The target was a DUF4268 domain-containing protein from Prevotella, and the sequence used may be just one domain of it. The site lay across strand residues and neighbouring loops, where an 86-residue helical minibinder was modelled against it.

Target sequence: MKIKIKTQSGYASTLENKIFRMANQNELQTWSVMKTSENEDVLVHSEQWRHEGLVKLASNGNEMNCHILCWQNHTKSCNDIIPYLTGRFTEILLKYFEDEIDSFEIID

Starting binder: SVREFQELQRRFARAAAERRPEAAGLLREILRIIRSARDEELLRMLRGRLPNIEFNLKEESIAAFGPEEGRRRYEEVVRELRAAVS

Predicted complex (target, then binder):
């Protein structure tokens, strides 16, 4: 599951940095930041879901790919985790970043 | 089979987290199953979950073997995964 975002203008990395900055400042509701084993930032949702799944952002030019993934040691079904996080992250995109997004597409 | 692949992934994840010597052998077994994958259920699962499988194997390989060796092994596994599902 992937959300592909085309930014309104400028580089997608600017949007990515803003999302992580706001998450670290507790400005994105229950979304926060965790580190991968390579010390890369990923987004996690709430206390209940933070160890179940994640959103990994990848920016290139004016396009940002949001990969919705399950942690290896998830305890809930990945078939439940992926749709839940996709819906919750889409809500954040629409609520906080609509002016910076030209379009997005949910790709299975 | 899907069950065999998933069990190997779980065992590899645990061995990688504990930095156990059998991690290398478990990764080799995962690679063997990928190279010989003919089961349609397995191939469908690999295709449908490819990004997640790649992410998890990268995380586990780095934990097991360190950044340099882990990346080298992970890149081999990803190449074989993509070949198997193409």
């Amino acid at each position: 599951m992937k959300i592909k975002i085309k930014t309104q203008s400028g580089y997608a990395s600017t949007l990515e940095n803003k999302i992580f900055r706001m998450a670290n400042q507790n400005e994105l509701q229950t979304w926060s930041v965790m580190k991968t084993s390579e010390n890369e930032d990923v987004l996690v949702h709430s206390e209940q879901w933070r160890h179940e799944g994640l959103v990994k952002l990848a920016s290139n030019g004016n396009e940002m790919n949001c990969h919705i993934l399950c942690w290896q040691n998830h305890t809930k079904s990945c078939n439940d985790i992926i749709p839940y996080l996709t819906g919750r992250f889409t809500e954040i995109l629409l609520k906080y970043f609509e002016d910076e997004i030209d379009s997005f597409e949910i790709i299975d | 089979s899907v069950r065999e692949f998933q069990e190997l992934q779980r065992r590899f994840a645990r061995a990688a987290a504990e930095r156990r010597p059998e991690a290398a052998g478990l990764l080799r077994e995962i690679l063997r199953i990928i190279r010989s994958a003919r089961d349609e259920e397995l191939l469908r699962m690999l295709r449908g979950r490819l990004p997640n499988i790649e992410f998890n194997l990268k995380e586990e390989s780095i934990a097991a073997f360190g950044p340099e060796e882990g990346r080298r092994r992970y890149e081999e596994v990803v190449r074989e995964l993509r070949a198997a599902v193409s």

All structures and outcomes here were predictions, with no experimental affinity data behind them.

The starting binder met the target mainly through its third helix. Binder Phe55 lay among the target's Thr36, Leu54, Leu69 and Trp71, while binder Asn52 reached Leu69 and Cys70. Other binder residues faced the target loops carrying Ser37, Glu38 and Gln72. Each trial mutated the current lead, the best design so far, and was compared with it. Mutations always refer to the binder.

Trial 1 combined N56D, E59K and E60M. Binder Asn56 and Glu60 had rested against the target's Gln72, while Glu59 touched Thr36 and hydrogen-bonded to Ser37, including its backbone. The variant ranked far worse, with no reliable binding pose. Lysine cannot accept hydrogen bonds as glutamate does, so losing the Ser37 link was a plausible cause, though three simultaneous changes left the blame uncertain.

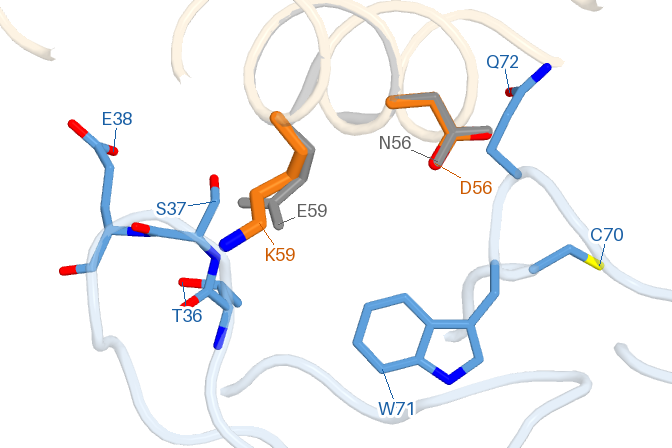
E59K and N56D are laid onto the earlier pose near target Ser37, Glu38 and Gln72, with old side chains gray, new ones orange and target residues blue. Only one of the repeated predictions is pictured each time, with dashes for its possible hydrogen bonds; some don't hold up in repeat predictions, and the text doesn't count them.

Trial 2 paired A13M with R49K. Ala13, in the binder's first helix, touched the target's Gln72, and Arg49, in the third, only grazed Asn79. The prediction came out about level, so the starting design remained the current lead. Met13 still touched Gln72, and Lys49 made no lasting contact. The longer methionine found no new partner, which may explain why it brought no advantage.

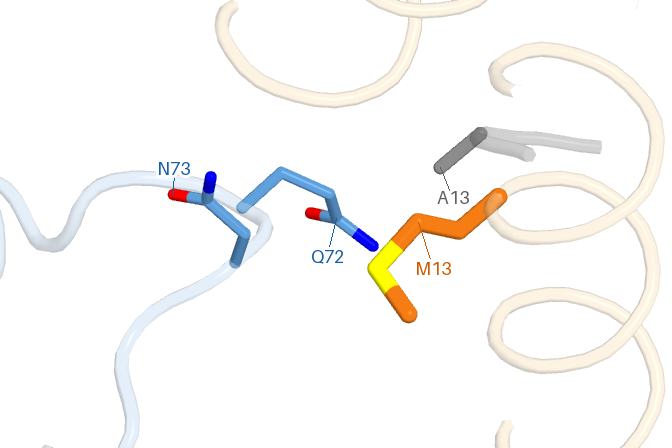
A13M is shown beside target Gln72 and Asn73.

In trial 3 the mutations were F55Y and N56F. Binder Phe55 had occupied the largely nonpolar patch around the target's Leu54, Leu69 and Trp71, and Asn56 lay against Gln72. This pair came out far behind in the prediction and could not be placed with confidence. Tyrosine adds a hydroxyl that needs room and a polar partner, while phenylalanine at 56 puts a bulky ring beside a polar loop. Either could have disturbed the fit.

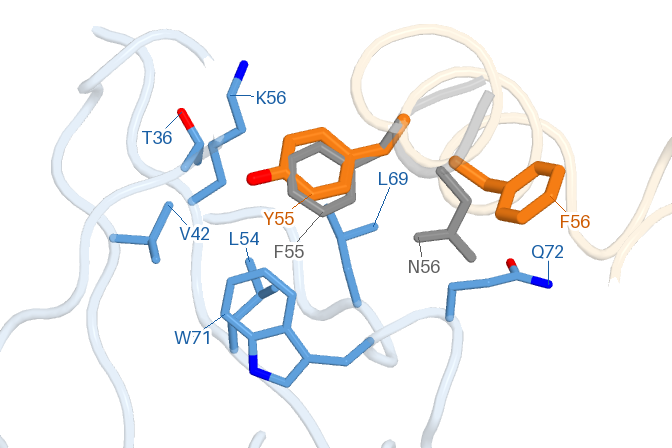
F55Y and N56F are overlaid on the earlier pose among target Thr36, Leu54, Leu69, Trp71 and Gln72.

Trial 4 introduced N52G, N56D and E60N. Binder Asn52 had lain against the target's Leu69 and Cys70, hydrogen-bonding to the Cys70 backbone, and the other two residues touched Gln72. The design ranked far worse, and its placement became uncertain. Glycine has no side chain to make that bond and tends to weaken helices, making it a reasonable but unproven suspect.

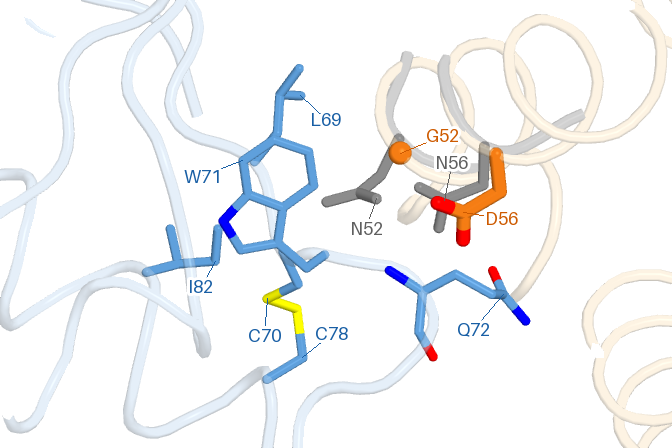
N52G and N56D are set onto the earlier pose near target Leu69, Cys70 and Gln72.

R10M and R49F made up trial 5. Arg10, in the binder's first helix, had no persistent contact with the target, and Arg49 merely brushed Asn79. The variant fell far behind, without a dependable pose. Such sparse original contacts did not explain so large a loss.

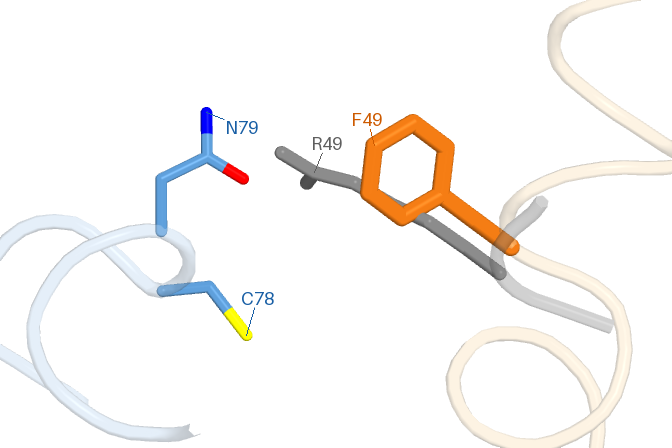
R49F is shown near target Cys78 and Asn79.

Trial 6 brought together I33L, N52G and F55Y. Ile33, in the binder's second helix, had no regular target partner, whereas Asn52 bonded to the target's Cys70 and Phe55 covered the nonpolar patch. It ranked far worse than the current lead. No clear pose emerged, perhaps because two neighbouring anchors had been altered at once.

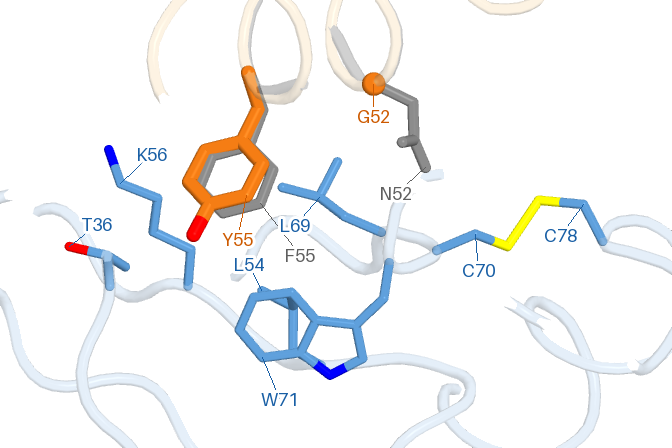
F55Y and N52G are superimposed on the earlier pose by target Leu54, Leu69, Cys70 and Trp71.

Trial 7 tested N52Q with K58Y. Binder Asn52 supplied the hydrogen bond to the target's Cys70 backbone, and Lys58 lay against Glu38, forming a salt bridge. The pair came out behind in the prediction, and the model gave no trustworthy arrangement. Glutamine retains an amide, but tyrosine has no positive charge, so the missing salt bridge seemed the likelier problem.

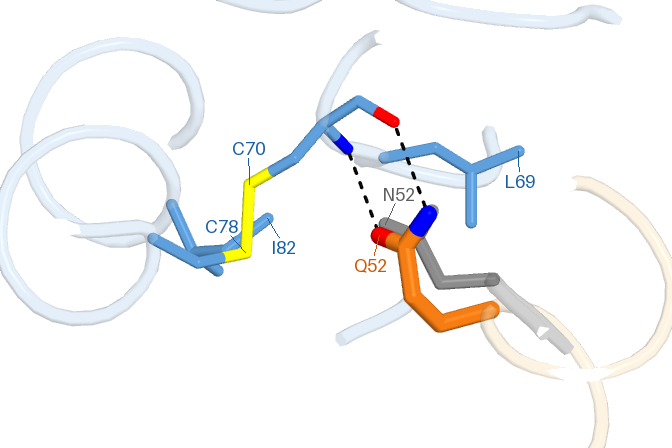
N52Q is shown with target Leu69, Cys70, Cys78 and Ile82.

Trial 8 combined N52Q with K58R, again replacing the binder's partners for the target's Cys70 and Glu38. This variant ranked better and became the current lead. Gln52 preserved the contacts with Leu69 and Cys70, including the backbone hydrogen bond. Arg58 formed salt bridges with the target's Glu38 and Glu40, although it also approached the target's positively charged Lys56.

Because trials 7 and 8 differed only at position 58, arginine was clearly preferred to tyrosine there, probably for its charge. How the gain over the starting design divided between Gln52 and Arg58 remained unknown.

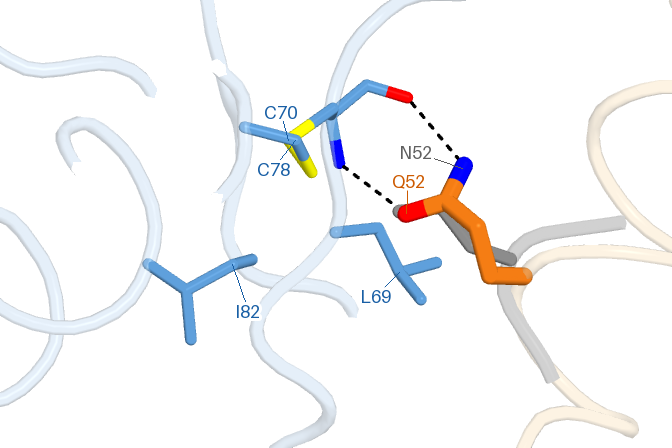
N52Q appears beside target Leu69 and Cys70, with Cys78 and Ile82 also drawn.

In trial 9, E59F and I62Y placed aromatic rings further along the third helix. Binder Glu59 had hydrogen-bonded to the target's Ser37, and Ile62 sat against Ser37 and Glu38. The result ranked far worse, with no convincing pose. Phenylalanine cannot reproduce those hydrogen bonds, and two large rings may have crowded the loop. As in trial 1, a heavy loss accompanied the removal of Glu59.

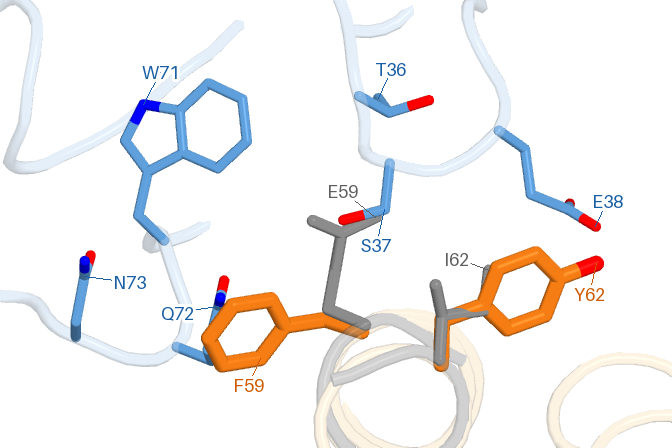
E59F and I62Y are laid onto the earlier pose near target Thr36, Ser37 and Glu38.

Trial 10 applied Q52M and F55Y. Binder Gln52 had bonded to the target's Cys70 backbone, next to Phe55 on the nonpolar patch. The prediction put this variant far behind and left its position unresolved. Methionine resembles glutamine in size but lacks its amide, which could matter here, although the tyrosine might have been enough to cause the drop.

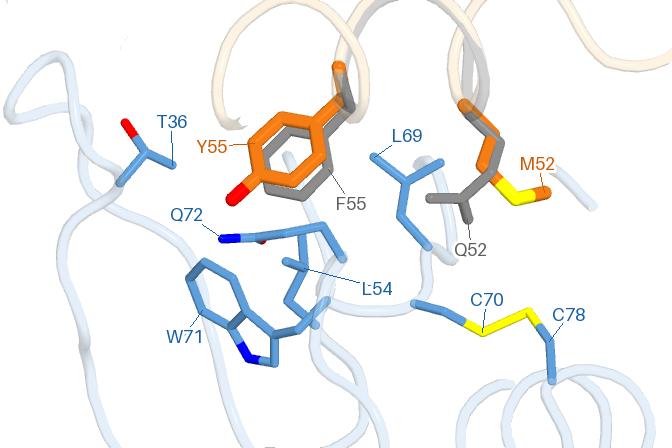
F55Y and Q52M are overlaid on the earlier pose among target Leu54, Leu69, Cys70 and Trp71.

Trial 11 paired Q52M with R58H, replacing the binder's amide at the target's Cys70 and its positive charge near Glu38 and Glu40. It too ranked far worse and lacked a reliable pose. Histidine is shorter than arginine and mostly uncharged at neutral pH, so the variant probably gave up both the salt bridges and the backbone hydrogen bond.

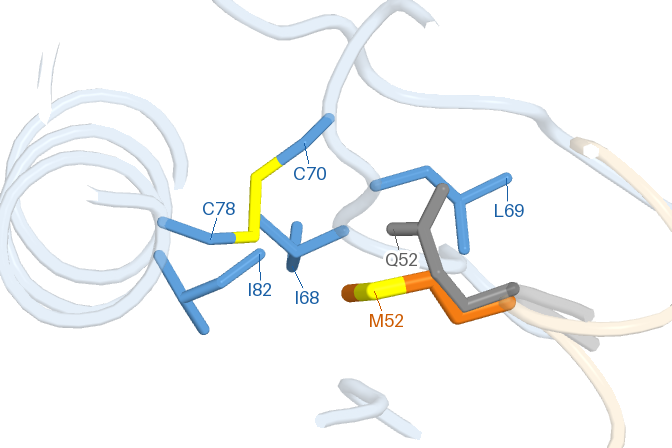
Q52M is shown near target Ile68, Leu69, Cys70 and Cys78.

Trial 12 made the mutations P51S and N56D. Binder Pro51 had lightly touched the target's His67 and Leu69, and Asn56 rested on Gln72. The pair came out ahead in the prediction and was carried forward. Asp56 now hydrogen-bonded to Gln72, Phe55 also reached Gln72, and Ser51 still only skimmed His67 and Leu69.

The new bond may have helped, as may removing a proline from within a helix, but the effects were not separated. N56D had also appeared in trials 1 and 4, a reminder that one mutation cannot be judged from a group's poor result.

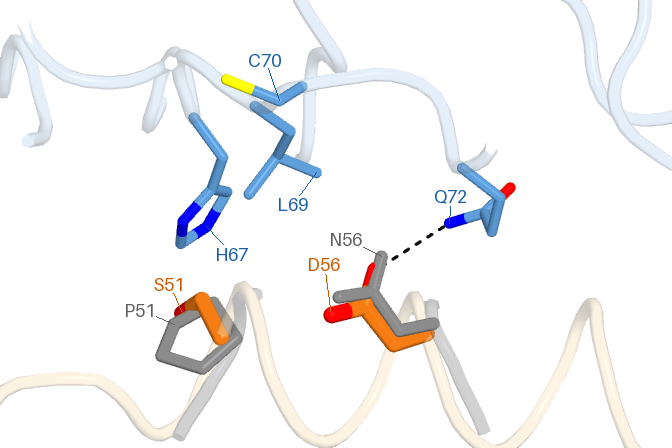
N56D and P51S are shown with target His67, Leu69, Cys70 and Gln72.

Trial 13 combined A13G, R49E and Y74G, in the binder's first, third and fourth helices. None of these residues held a steady target contact in the current lead. The variant ranked better, and all three mutations were kept. The replacements made no steady contacts either. Binder Arg58 no longer sat close to the target's Lys56, easing a possible repulsion, but binder Glu59 and Glu75 now lay near the like-charged Glu38. These mixed shifts did not clearly explain the gain.

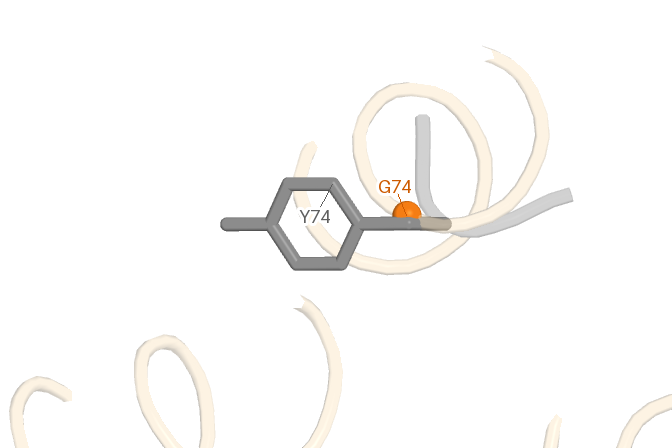
Y74G is shown with no target residue close enough to draw.

In trial 14, R35A and E40P changed residues in the binder's second and third helices, neither of which consistently touched the target. This design came out behind. The new residues also stayed off the target, while binder Glu60 gained contact with Gln72 and Glu59 moved clear of Glu38. However, Arg71, in the binder's fourth helix, lost a salt bridge to Glu38. A small shift in the helices may have cost more than it gained.

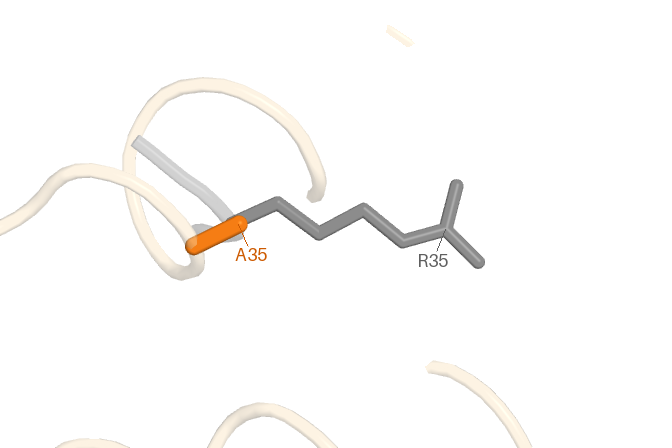
R35A is shown without any target residue in drawing range.

Trial 15 joined Q52G to F55Y. Binder Gln52 had held the target's Cys70 backbone, and Phe55 touched Thr36, Leu54, Leu69, Trp71 and Gln72. The variant ranked far worse, with no well-defined pose. As in trial 6, losing the amide while adding a hydroxyl to the ring probably undermined the centre of the interface.

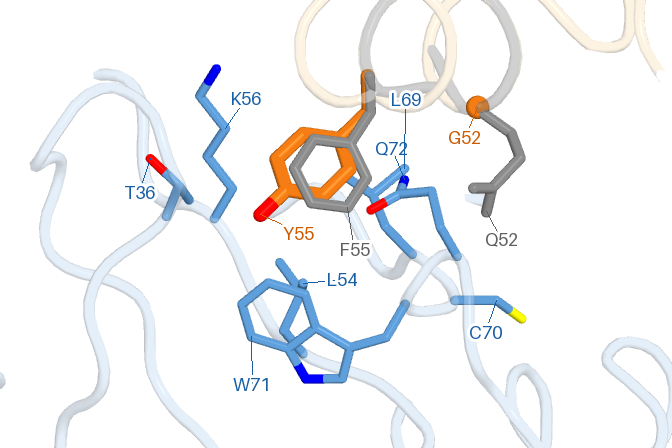
F55Y and Q52G are set onto the earlier pose near target Leu54, Leu69, Cys70 and Trp71.

Trial 16 comprised F55Y, D56F and R71A. Binder Phe55 had covered the nonpolar patch, Asp56 hydrogen-bonded to the target's Gln72, and Arg71 paired with Glu38. The design came out far behind in the prediction and adopted a different pose. Tyr55 now touched the target's Gly10, Thr14 and Glu100, hydrogen-bonding to the last, while Phe56 lay on Tyr11 and Ala71 had no stable partner. These new contacts apparently did not make up for leaving the original site.

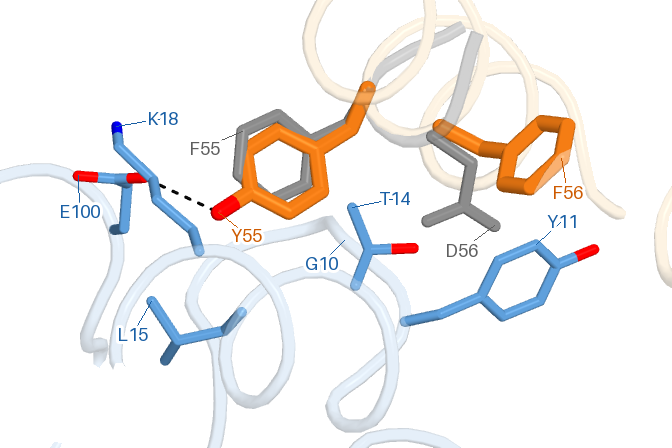
F55Y and D56F are shown near target Gly10, Tyr11, Thr14 and Glu100, with the old binder laid onto the new pose.

Trial 17 grouped L46I, Q52G and F55Y. Leu46, in the binder's third helix, made no sustained target contact, while Gln52 and Phe55 met the target around Cys70 and Leu69. The variant ranked far worse and could not be confidently positioned. The conservative change at 46 did not rescue the pair from trial 15, which presumably caused the same disruption.

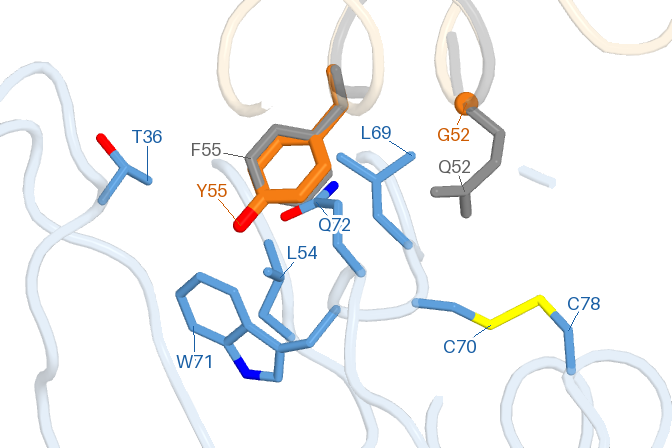
F55Y and Q52G are overlaid on the earlier pose among target Thr36, Leu54, Leu69, Cys70 and Trp71.

The best design overall was the one from trial 13, carrying A13G, R49E, P51S, N52Q, N56D, K58R and Y74G. It ranked far better than the starting binder, and its interface was predicted with confidence.

Final binder: SVREFQELQRRFGRAAAERRPEAAGLLREILRIIRSARDEELLRMLRGELSQIEFDLREESIAAFGPEEGRRRGEEVVRELRAAVS

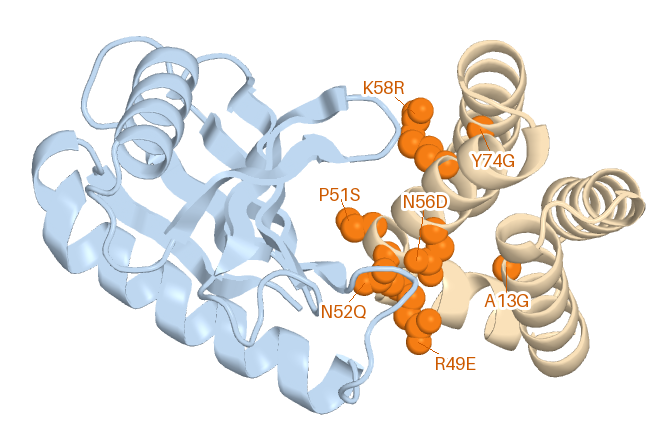
The whole final complex is shown with the target pale blue, the binder pale orange and the side chains that differ from the start as orange spheres.

For this target, the predictions favored a helix presenting a nonpolar ring surrounded by polar partners. At the centre, binder Phe55 covered the target's Thr36, Leu54, Leu69 and Trp71. Beside it, position 52 suited an amide able to bond to the Cys70 backbone, with glutamine in the best design. Binder Asp56 hydrogen-bonded to Gln72, and in the final model Ser51 did so to His67. The target's Ser37 and Glu38 loop suited hydrogen-bonding Glu59, a compact nonpolar Ile62, and positive charges from Arg58 and Arg71.

The predictions disfavored designs with tyrosine at 55, glycine or methionine at 52, tyrosine or histidine at 58, lysine or phenylalanine at 59, and aromatic rings at 56 or 62. All were tested alongside other mutations, so these were warnings from combinations, with tyrosine at 55 the most often repeated. Changes away from the interface also moved the ranking in both directions, so the predictions favored preserving the central contacts and rechecking the whole pose after even a distant mutation.